# Substitutions in a minibinder against a CENP-V/GFA domain-containing protein

The target is a CENP-V/GFA domain-containing protein from Gammaproteobacteria, or possibly one domain of it: MKGHCLCGNVTIELEDINTFEACHCTMCRRWGSGPLMAIHSHSKPDIKGEESMTIYPSSAWAERAFCHKCGTNLYYHQLSSETYVLSLGLFQENPNLTFESQIFIDRKPDYYEFANDTVNLTQQQLFDKFAEKGIRPKD

The starting binder has 63 residues in three helices: GRNYSPEQLIEIVEILMKYMTDDDVQDFVHSQYLFIKSGPGTKKEFKRYIQAQIDRYLEKVAQ

Structure prediction before any mutation:
């Protein structure tokens, strides 16, 4: 699947991914004026036009990239892994996407709702999944 | 770092989270969720990962 920013100077290509989730955390809502509709890649995508990108260190654990020519938000990158959380709107030619889940649902404001039937996870439920795996990791 | 068990590391994280801003707590939890989705499954890998996340936070606070 292939996507681009508004001006076309940044292009991103990766193998087809058929699911996405919405992140309602306060940083995502401030960044994009709504939830981040996110595709997860567990390897670095093929990016062209990196000279048109600015990387913002948004936390101790992650950075956020945007095109500095047109302002399009591109991705959130987890610094300790190859995991990239890509803005869904970059990829408008892949029609086989399923809205699978919503995270930080307890941080979603009351003034919008998605009609889709999704798995919804609160901040505490996300932390509990991590803590449980840490105590009982697979070998 | 010190040689903590996974349970001890989770307890340390829970304590540190009480002093984080709301944005930092959300992004920390998001980062941990992404880690478990990407799938390293050994006790050693978990301990190395969570120790690195603690160290990143402490480095930020020290600035």
């Amino acid at each position: 699947m292939k996507g681009h920013c508004l001006c076309g100077n940044v292009t991103i290509e990766l193998e087809d991914i058929n699911t996405f989730e919405a992140c309602h955390c306060t940083m995502c809502r401030r960044w994009g004026s709504g939830p981040l509709m996110a595709i997860h890649s567990h390897s670095k995508p093929d990016i062209k036009g990196e000279e048109s990108m600015t990387i913002y260190p948004s936390s101790a654990w992650a950075e956020r990239a945007f095109c500095h020519k047109c302002g399009t938000n591109l991705y959130y990158h987890q610094l300790s892994s190859e995991t990239y959380v890509l803005s869904l709107g970059l990829f408008q030619e892949n029609p086989n996407l399923t809205f699978e889940s919503q995270i930080f649902i307890d941080r979603k404001p009351d003034y919008y709702e998605f009609a889709n039937d999704t798995v919804n996870l609160t901040q505490q439920q996300l932390f509990d999944k991590f803590a449980e795996k840490g105590i009982r990791p697979k070998d | 770092g010190r040689n903590y068990s996974p349970e001890q590391l989770i307890e340390i994280v829970e304590i540190l989270m009480k002093y984080m801003t709301d944005d930092d707590v959300q992004d920390f939890v998001h980062s941990q969720y992404l880690f478990i989705k990407s799938g390293p499954g050994t006790k050693k890998e978990f301990k190395r990962y969570i120790q690195a996340q603690i160290d990143r936070y402490l480095e930020k606070v020290a600035q």

The binder's second helix lies across target strands bearing H40, Y76, Q78 and V85. Nearby, a target helix offers F127 and F130 to the binder's nonpolar side chains, while target W61, on a loop, is surrounded by residues mostly from the binder's second and third helices. All structures and outcomes here come from a prediction model, and binding was never measured.

Each step starts from the working design, the best variant so far. Substitutions always refer to the binder.

Step 1. The substitutions are D27I+L34Q+G39W. In the second helix, D27 hydrogen-bonds to target S59 and Y76, and L34 rests against target H40, Y76, T83 and V85. Loop residue G39 grazes target K133. The calculation strongly disfavors the variant, and the start remains the working design. No reliable placement emerges, so new contacts cannot be read. Lost hydrogen bonds, lost nonpolar packing and a crowded loop are all possible causes.

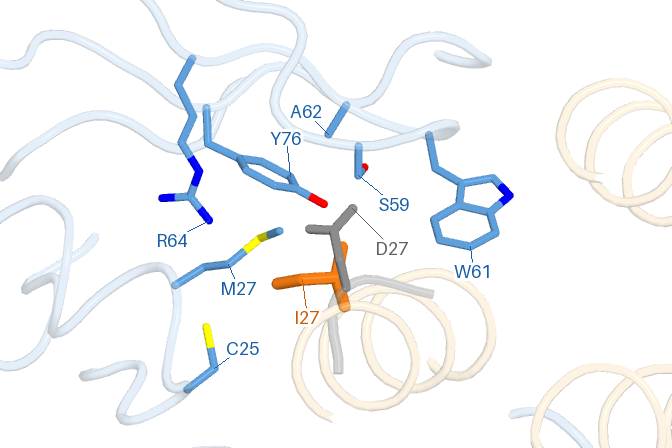
D27I, with the variant laid onto the earlier pose, shows the old side chain in gray, the new in orange and target residues including S59, W61 and Y76 in blue. Only one of the repeated predictions is pictured each time, with dashes for its possible hydrogen bonds; the description keeps to bonds found in a majority of the models.

Step 2. In E7D+I36Q+K37E, first-helix E7 initially touches target I135, I36 lies against target K129, F130 and K133, and K37 hydrogen-bonds to target H40. The set is predicted to be tolerated, without a gain, and is not kept. D7 hardly reaches I135, Q36 keeps its neighbors, and E37 still bonds to H40 but sits near the like charge of target E21. The preserved contacts may explain why so little changes.

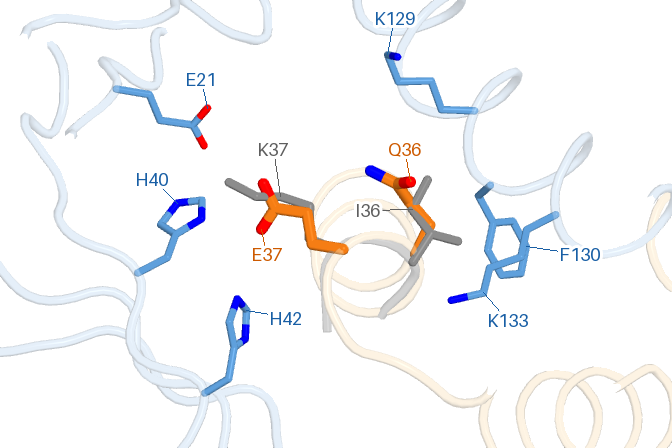
I36Q+K37E is shown with target E21, H40, K129, F130 and K133.

Step 3. D23M+Q26F+F46W replaces two second-helix residues that hydrogen-bond to target T26, along with a third-helix ring that meets target F130 and G134. The variant scores level with the working design, which stays. The T26 bonds disappear, but M23 still touches target M27, F26 extends to target Q123, and W46 bonds to the backbone of F130. New contacts may offset the lost ones.

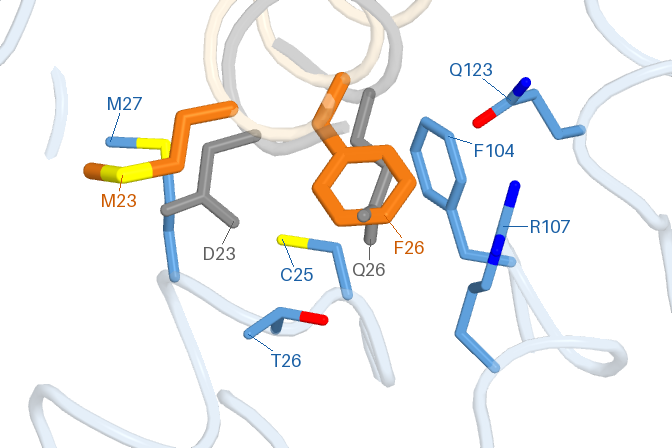
Q26F+D23M appears beside target T26, M27, F104 and R107.

Step 4. S38N lengthens a residue at the end of the second helix that leans on target H42. The calculation is indifferent, and serine stays. N38 adds a hydrogen bond to H42, perhaps worth little because water could satisfy the same groups.

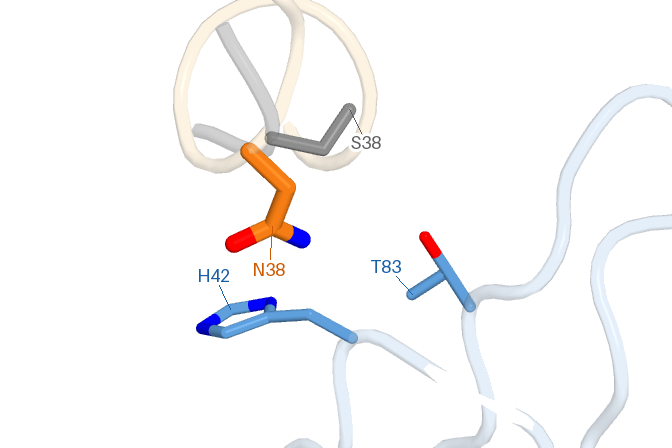
S38N is drawn with target H42 and T83.

Step 5. Y49F removes the hydroxyl from a third-helix tyrosine that hydrogen-bonds to target Q78 and contacts target F130. This is predicted to be advantageous, and it enters the working design. F49 sits against target S80 and F130, and binder F35 now reaches F130 too. Since this substitution comes alone, the credit is clear. The location probably suits a fully nonpolar ring, even at the cost of a hydrogen bond.

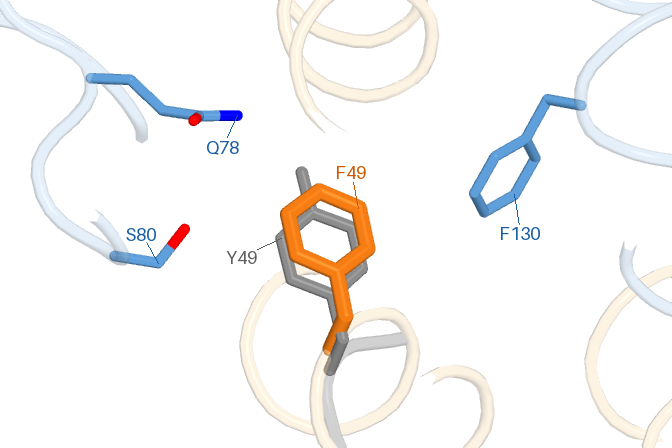
Y49F is shown among target Q78, S80 and F130.

Step 6. L34H+F46D+Y57D alters three packing residues: L34 on target Y76, Q78, T83 and V85, F46 on target F130 and G134, and third-helix Y57 on target W61. The predicted loss is large, and the set is dropped. The model cannot place this binder with confidence. Polar or charged groups probably fit these largely nonpolar patches poorly, though their separate effects are unknown.

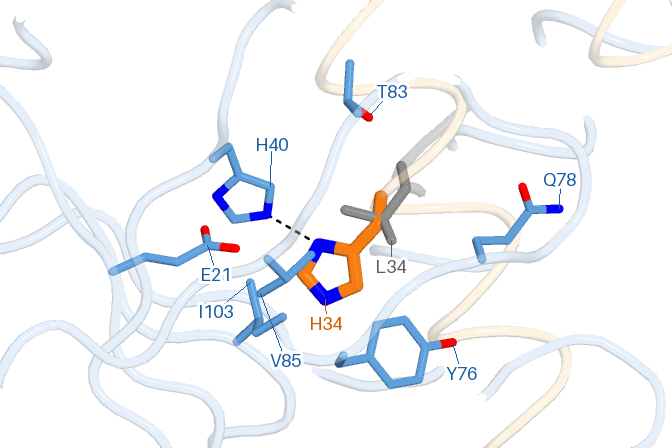
L34H appears with target H40, Y76, Q78, T83 and V85.

Step 7. The substitutions are V25R+Q32S+G41P. Beforehand, second-helix V25 only brushes target Q123, Q32 lies on target F127 and F130, and loop residue G41 skims target K138. The calculation favors the combination, which becomes the working design. R25 remains marginal, and S32 touches only F130. P41 meets target K133 and makes a backbone hydrogen bond with K138, which binder P40 also contacts. Proline may steady the loop, and serine may fit more easily beside the target's rings, but neither is tested alone.

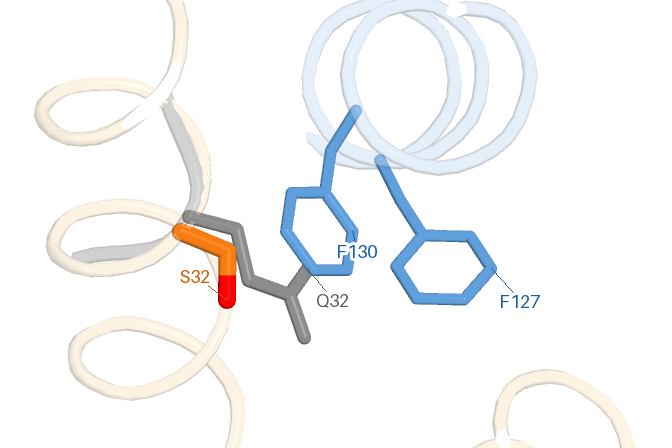
Q32S is drawn beside target F127 and F130.

Step 8. S38A takes the hydroxyl from the serine next to target H42. It is predicted to be harmless but offers no advantage, so it is not adopted. Alanine keeps the contact, suggesting that the hydroxyl contributes little.

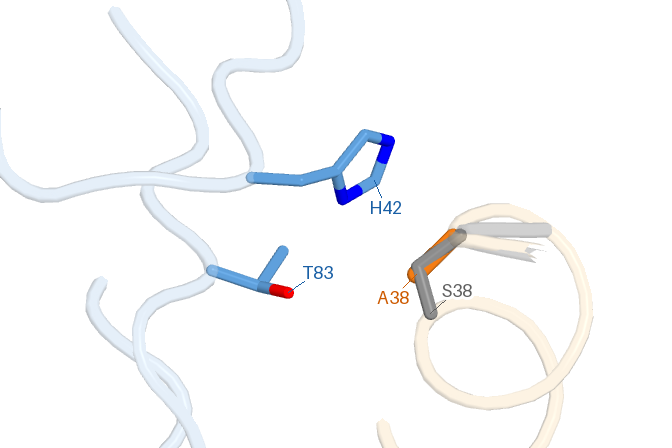
S38A is shown near target H42 and T83.

Step 9. H30I replaces a histidine in the middle of the second helix, lying against target Y76 and F104. There is no appreciable predicted gain or loss, and H30 remains. Isoleucine keeps both partners and adds target C25, so filling this space seems to matter more than histidine's polarity.

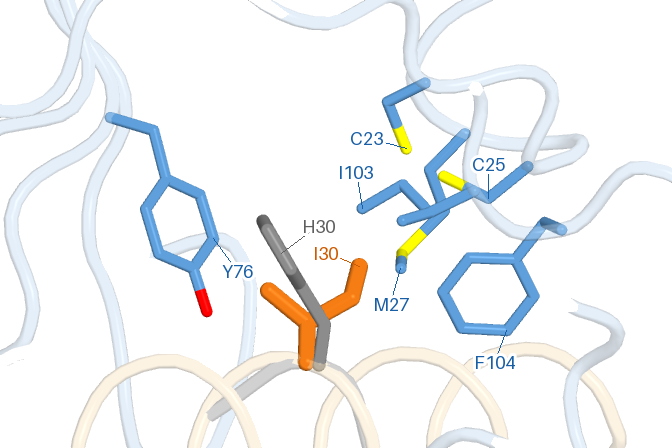
H30I appears among target C25, Y76, I103 and F104.

Step 10. F28Q exchanges a second-helix ring touching target W61 for an amide. The variant scores about the same and is set aside. Q28 still reaches W61. With several other binder residues around that tryptophan, an aromatic ring here may be dispensable.

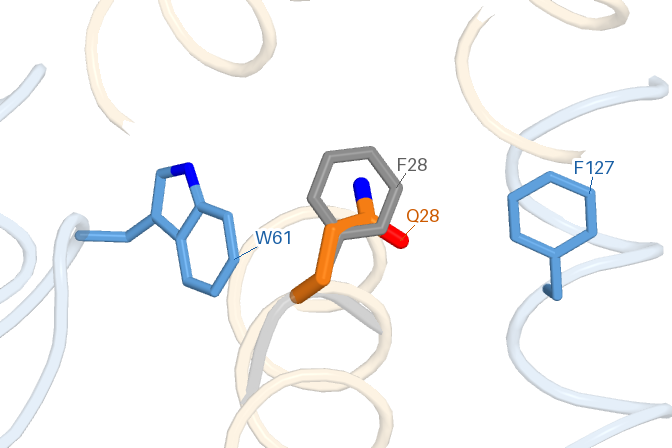
F28Q is drawn with target W61 and F127.

Step 11. S32F+L34M+K37Q changes the serine beside target F130, the leucine on the target's strands, and a lysine that now forms a salt bridge with target E21. The variant scores below the working design and is discarded. F32 adds target F127, M34 trades target Y76 and V85 for H40, and Q37 loses the salt bridge. A poorer fit at position 34 or crowding at 32 could be responsible. The salt bridge is a weaker explanation, since K37E is tolerated in step 2.

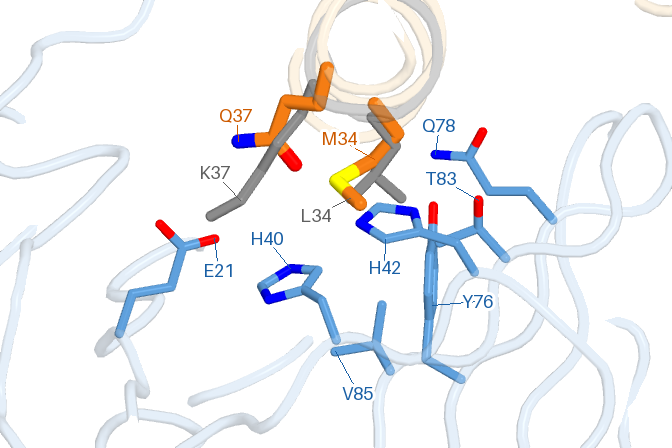
L34M+K37Q is shown with target E21, H40, Y76 and V85.

Step 12. F46H puts a smaller, more polar ring where phenylalanine contacts target F130, K133 and G134. The calculation treats it as neutral, and F46 is retained. H46 touches F130 and hydrogen-bonds to its backbone, while the binder's P40 and P41 lose their hold on target K138. These changes may roughly cancel.

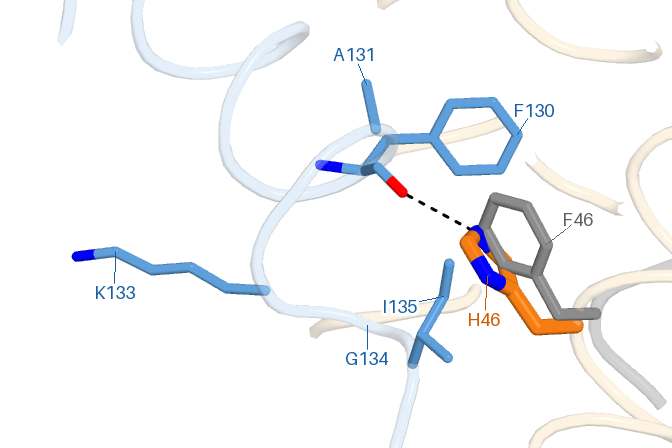
F46H appears beside target F130, K133 and G134.

Step 13. D22E+S32A+S38A involves three second-helix residues: D22 pairs with the opposite charge of target R107, while the serines touch target F130 and H42, respectively. The set is predicted to be tolerated, with no benefit, and the working design stands. All three contacts survive, probably because the negative charge and the two small side chains are preserved.

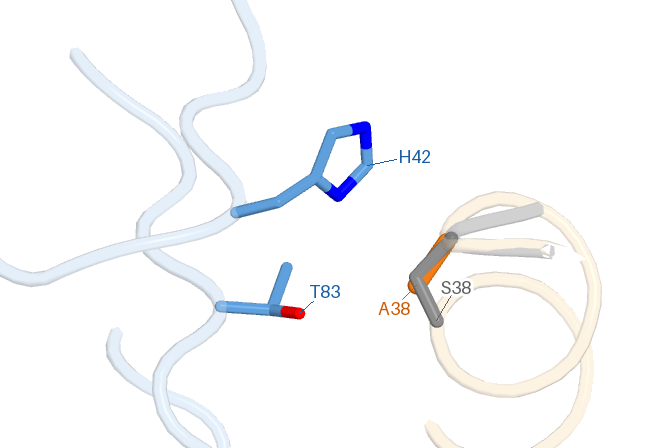
S38A, one of this step's substitutions, is drawn with target H42 and T83.

Step 14. In P6R+Q26Y+K37N, first-helix P6 starts out just reaching target G134, Q26 hydrogen-bonds to the side chain and backbone of target T26, and K37 pairs with target E21. The combination is predicted to be harmful and is not kept. R6 bonds to the backbone of target A131, Y26 bonds to target D106 and R107 instead of T26, and N37 has no stable partner. The binder's loop also loses target K138. Because other replacements at 26 and 37 are tolerated, the contacts do not single out a cause.

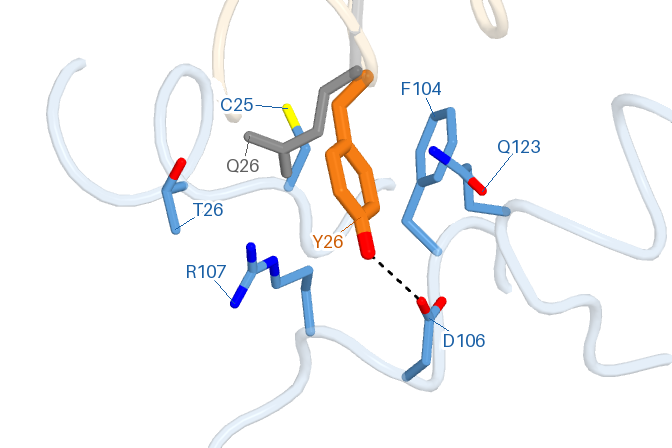
Q26Y is shown among target T26, F104, D106 and R107.

Step 15. F28K+F46Y+R56W alters F28 on target W61, F46 on target F130, K133 and G134, and third-helix R56 along target A60, W61 and L79. The variant scores far below the working design and is dropped. K28 and W56 touch only W61, Y46 moves to target I135 and P137, and first-helix contacts rearrange. The binder appears to shift as a whole, although no single substitution can be blamed.

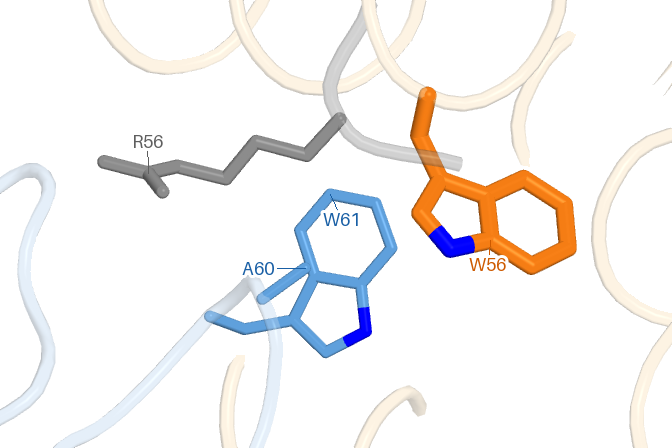
R56W appears with target A60 and W61, with the old binder laid onto the new pose.

Step 16. S32M+S38A+Q53L changes the serines beside target F130 and H42, plus a third-helix glutamine that touches target W61 and shares a backbone hydrogen bond with it. The result is a predicted loss, and the set is not adopted. M32 adds target F127, A38 keeps H42, and L53 touches W61 without the bond. Binder F49 loses target S80 and F130. As S38A alone is harmless in the model, bulk at 32 or the change at 53 is the likelier cause.

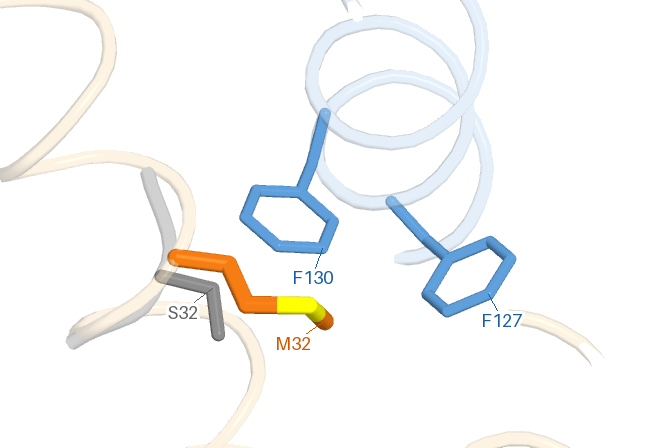
S32M is drawn next to target F127 and F130.

The best design overall carries V25R+Q32S+G41P+Y49F, scores far above the start and has a confidently predicted interface: GRNYSPEQLIEIVEILMKYMTDDDRQDFVHSSYLFIKSGPPTKKEFKRFIQAQIDRYLEKVAQ

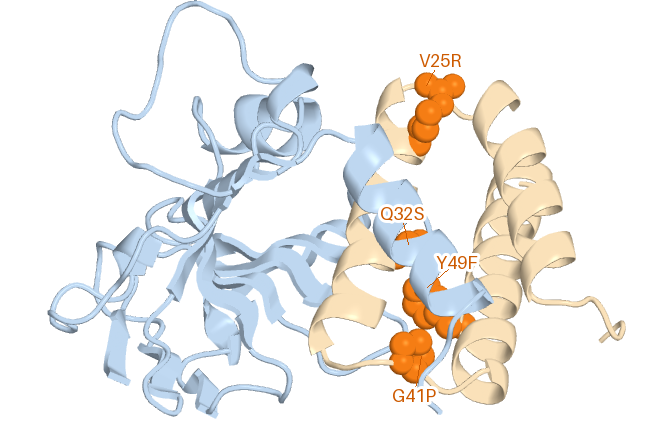
The final complex shows the target in pale blue and the binder in pale orange, with side chains that differ from the start as orange spheres.

The predictions favor a binder whose second helix carries the central interface, with leucine at 34 on the target's strands and aspartate at 27 bonding to target S59 and Y76. Every variant replacing either is disfavored, though always alongside other substitutions. Nonpolar binder residues, including V29, F46 and I50, cover target F127 and F130, while binder Q53, R56 and Y57 flank target W61. The clearest single preference is phenylalanine over tyrosine at binder position 49. A small residue at 32 and proline at 41 are favored as part of a set that includes R25.

The calculation leaves room for serine, alanine or asparagine at binder position 38, isoleucine at 30, glutamine at 28 and histidine at 46. On the evidence of combined substitutions, it argues against polar residues at 34, bulk at 32, and changing several partners of target W61 at once. It also gives little reason to add a hydrogen bond for its own sake.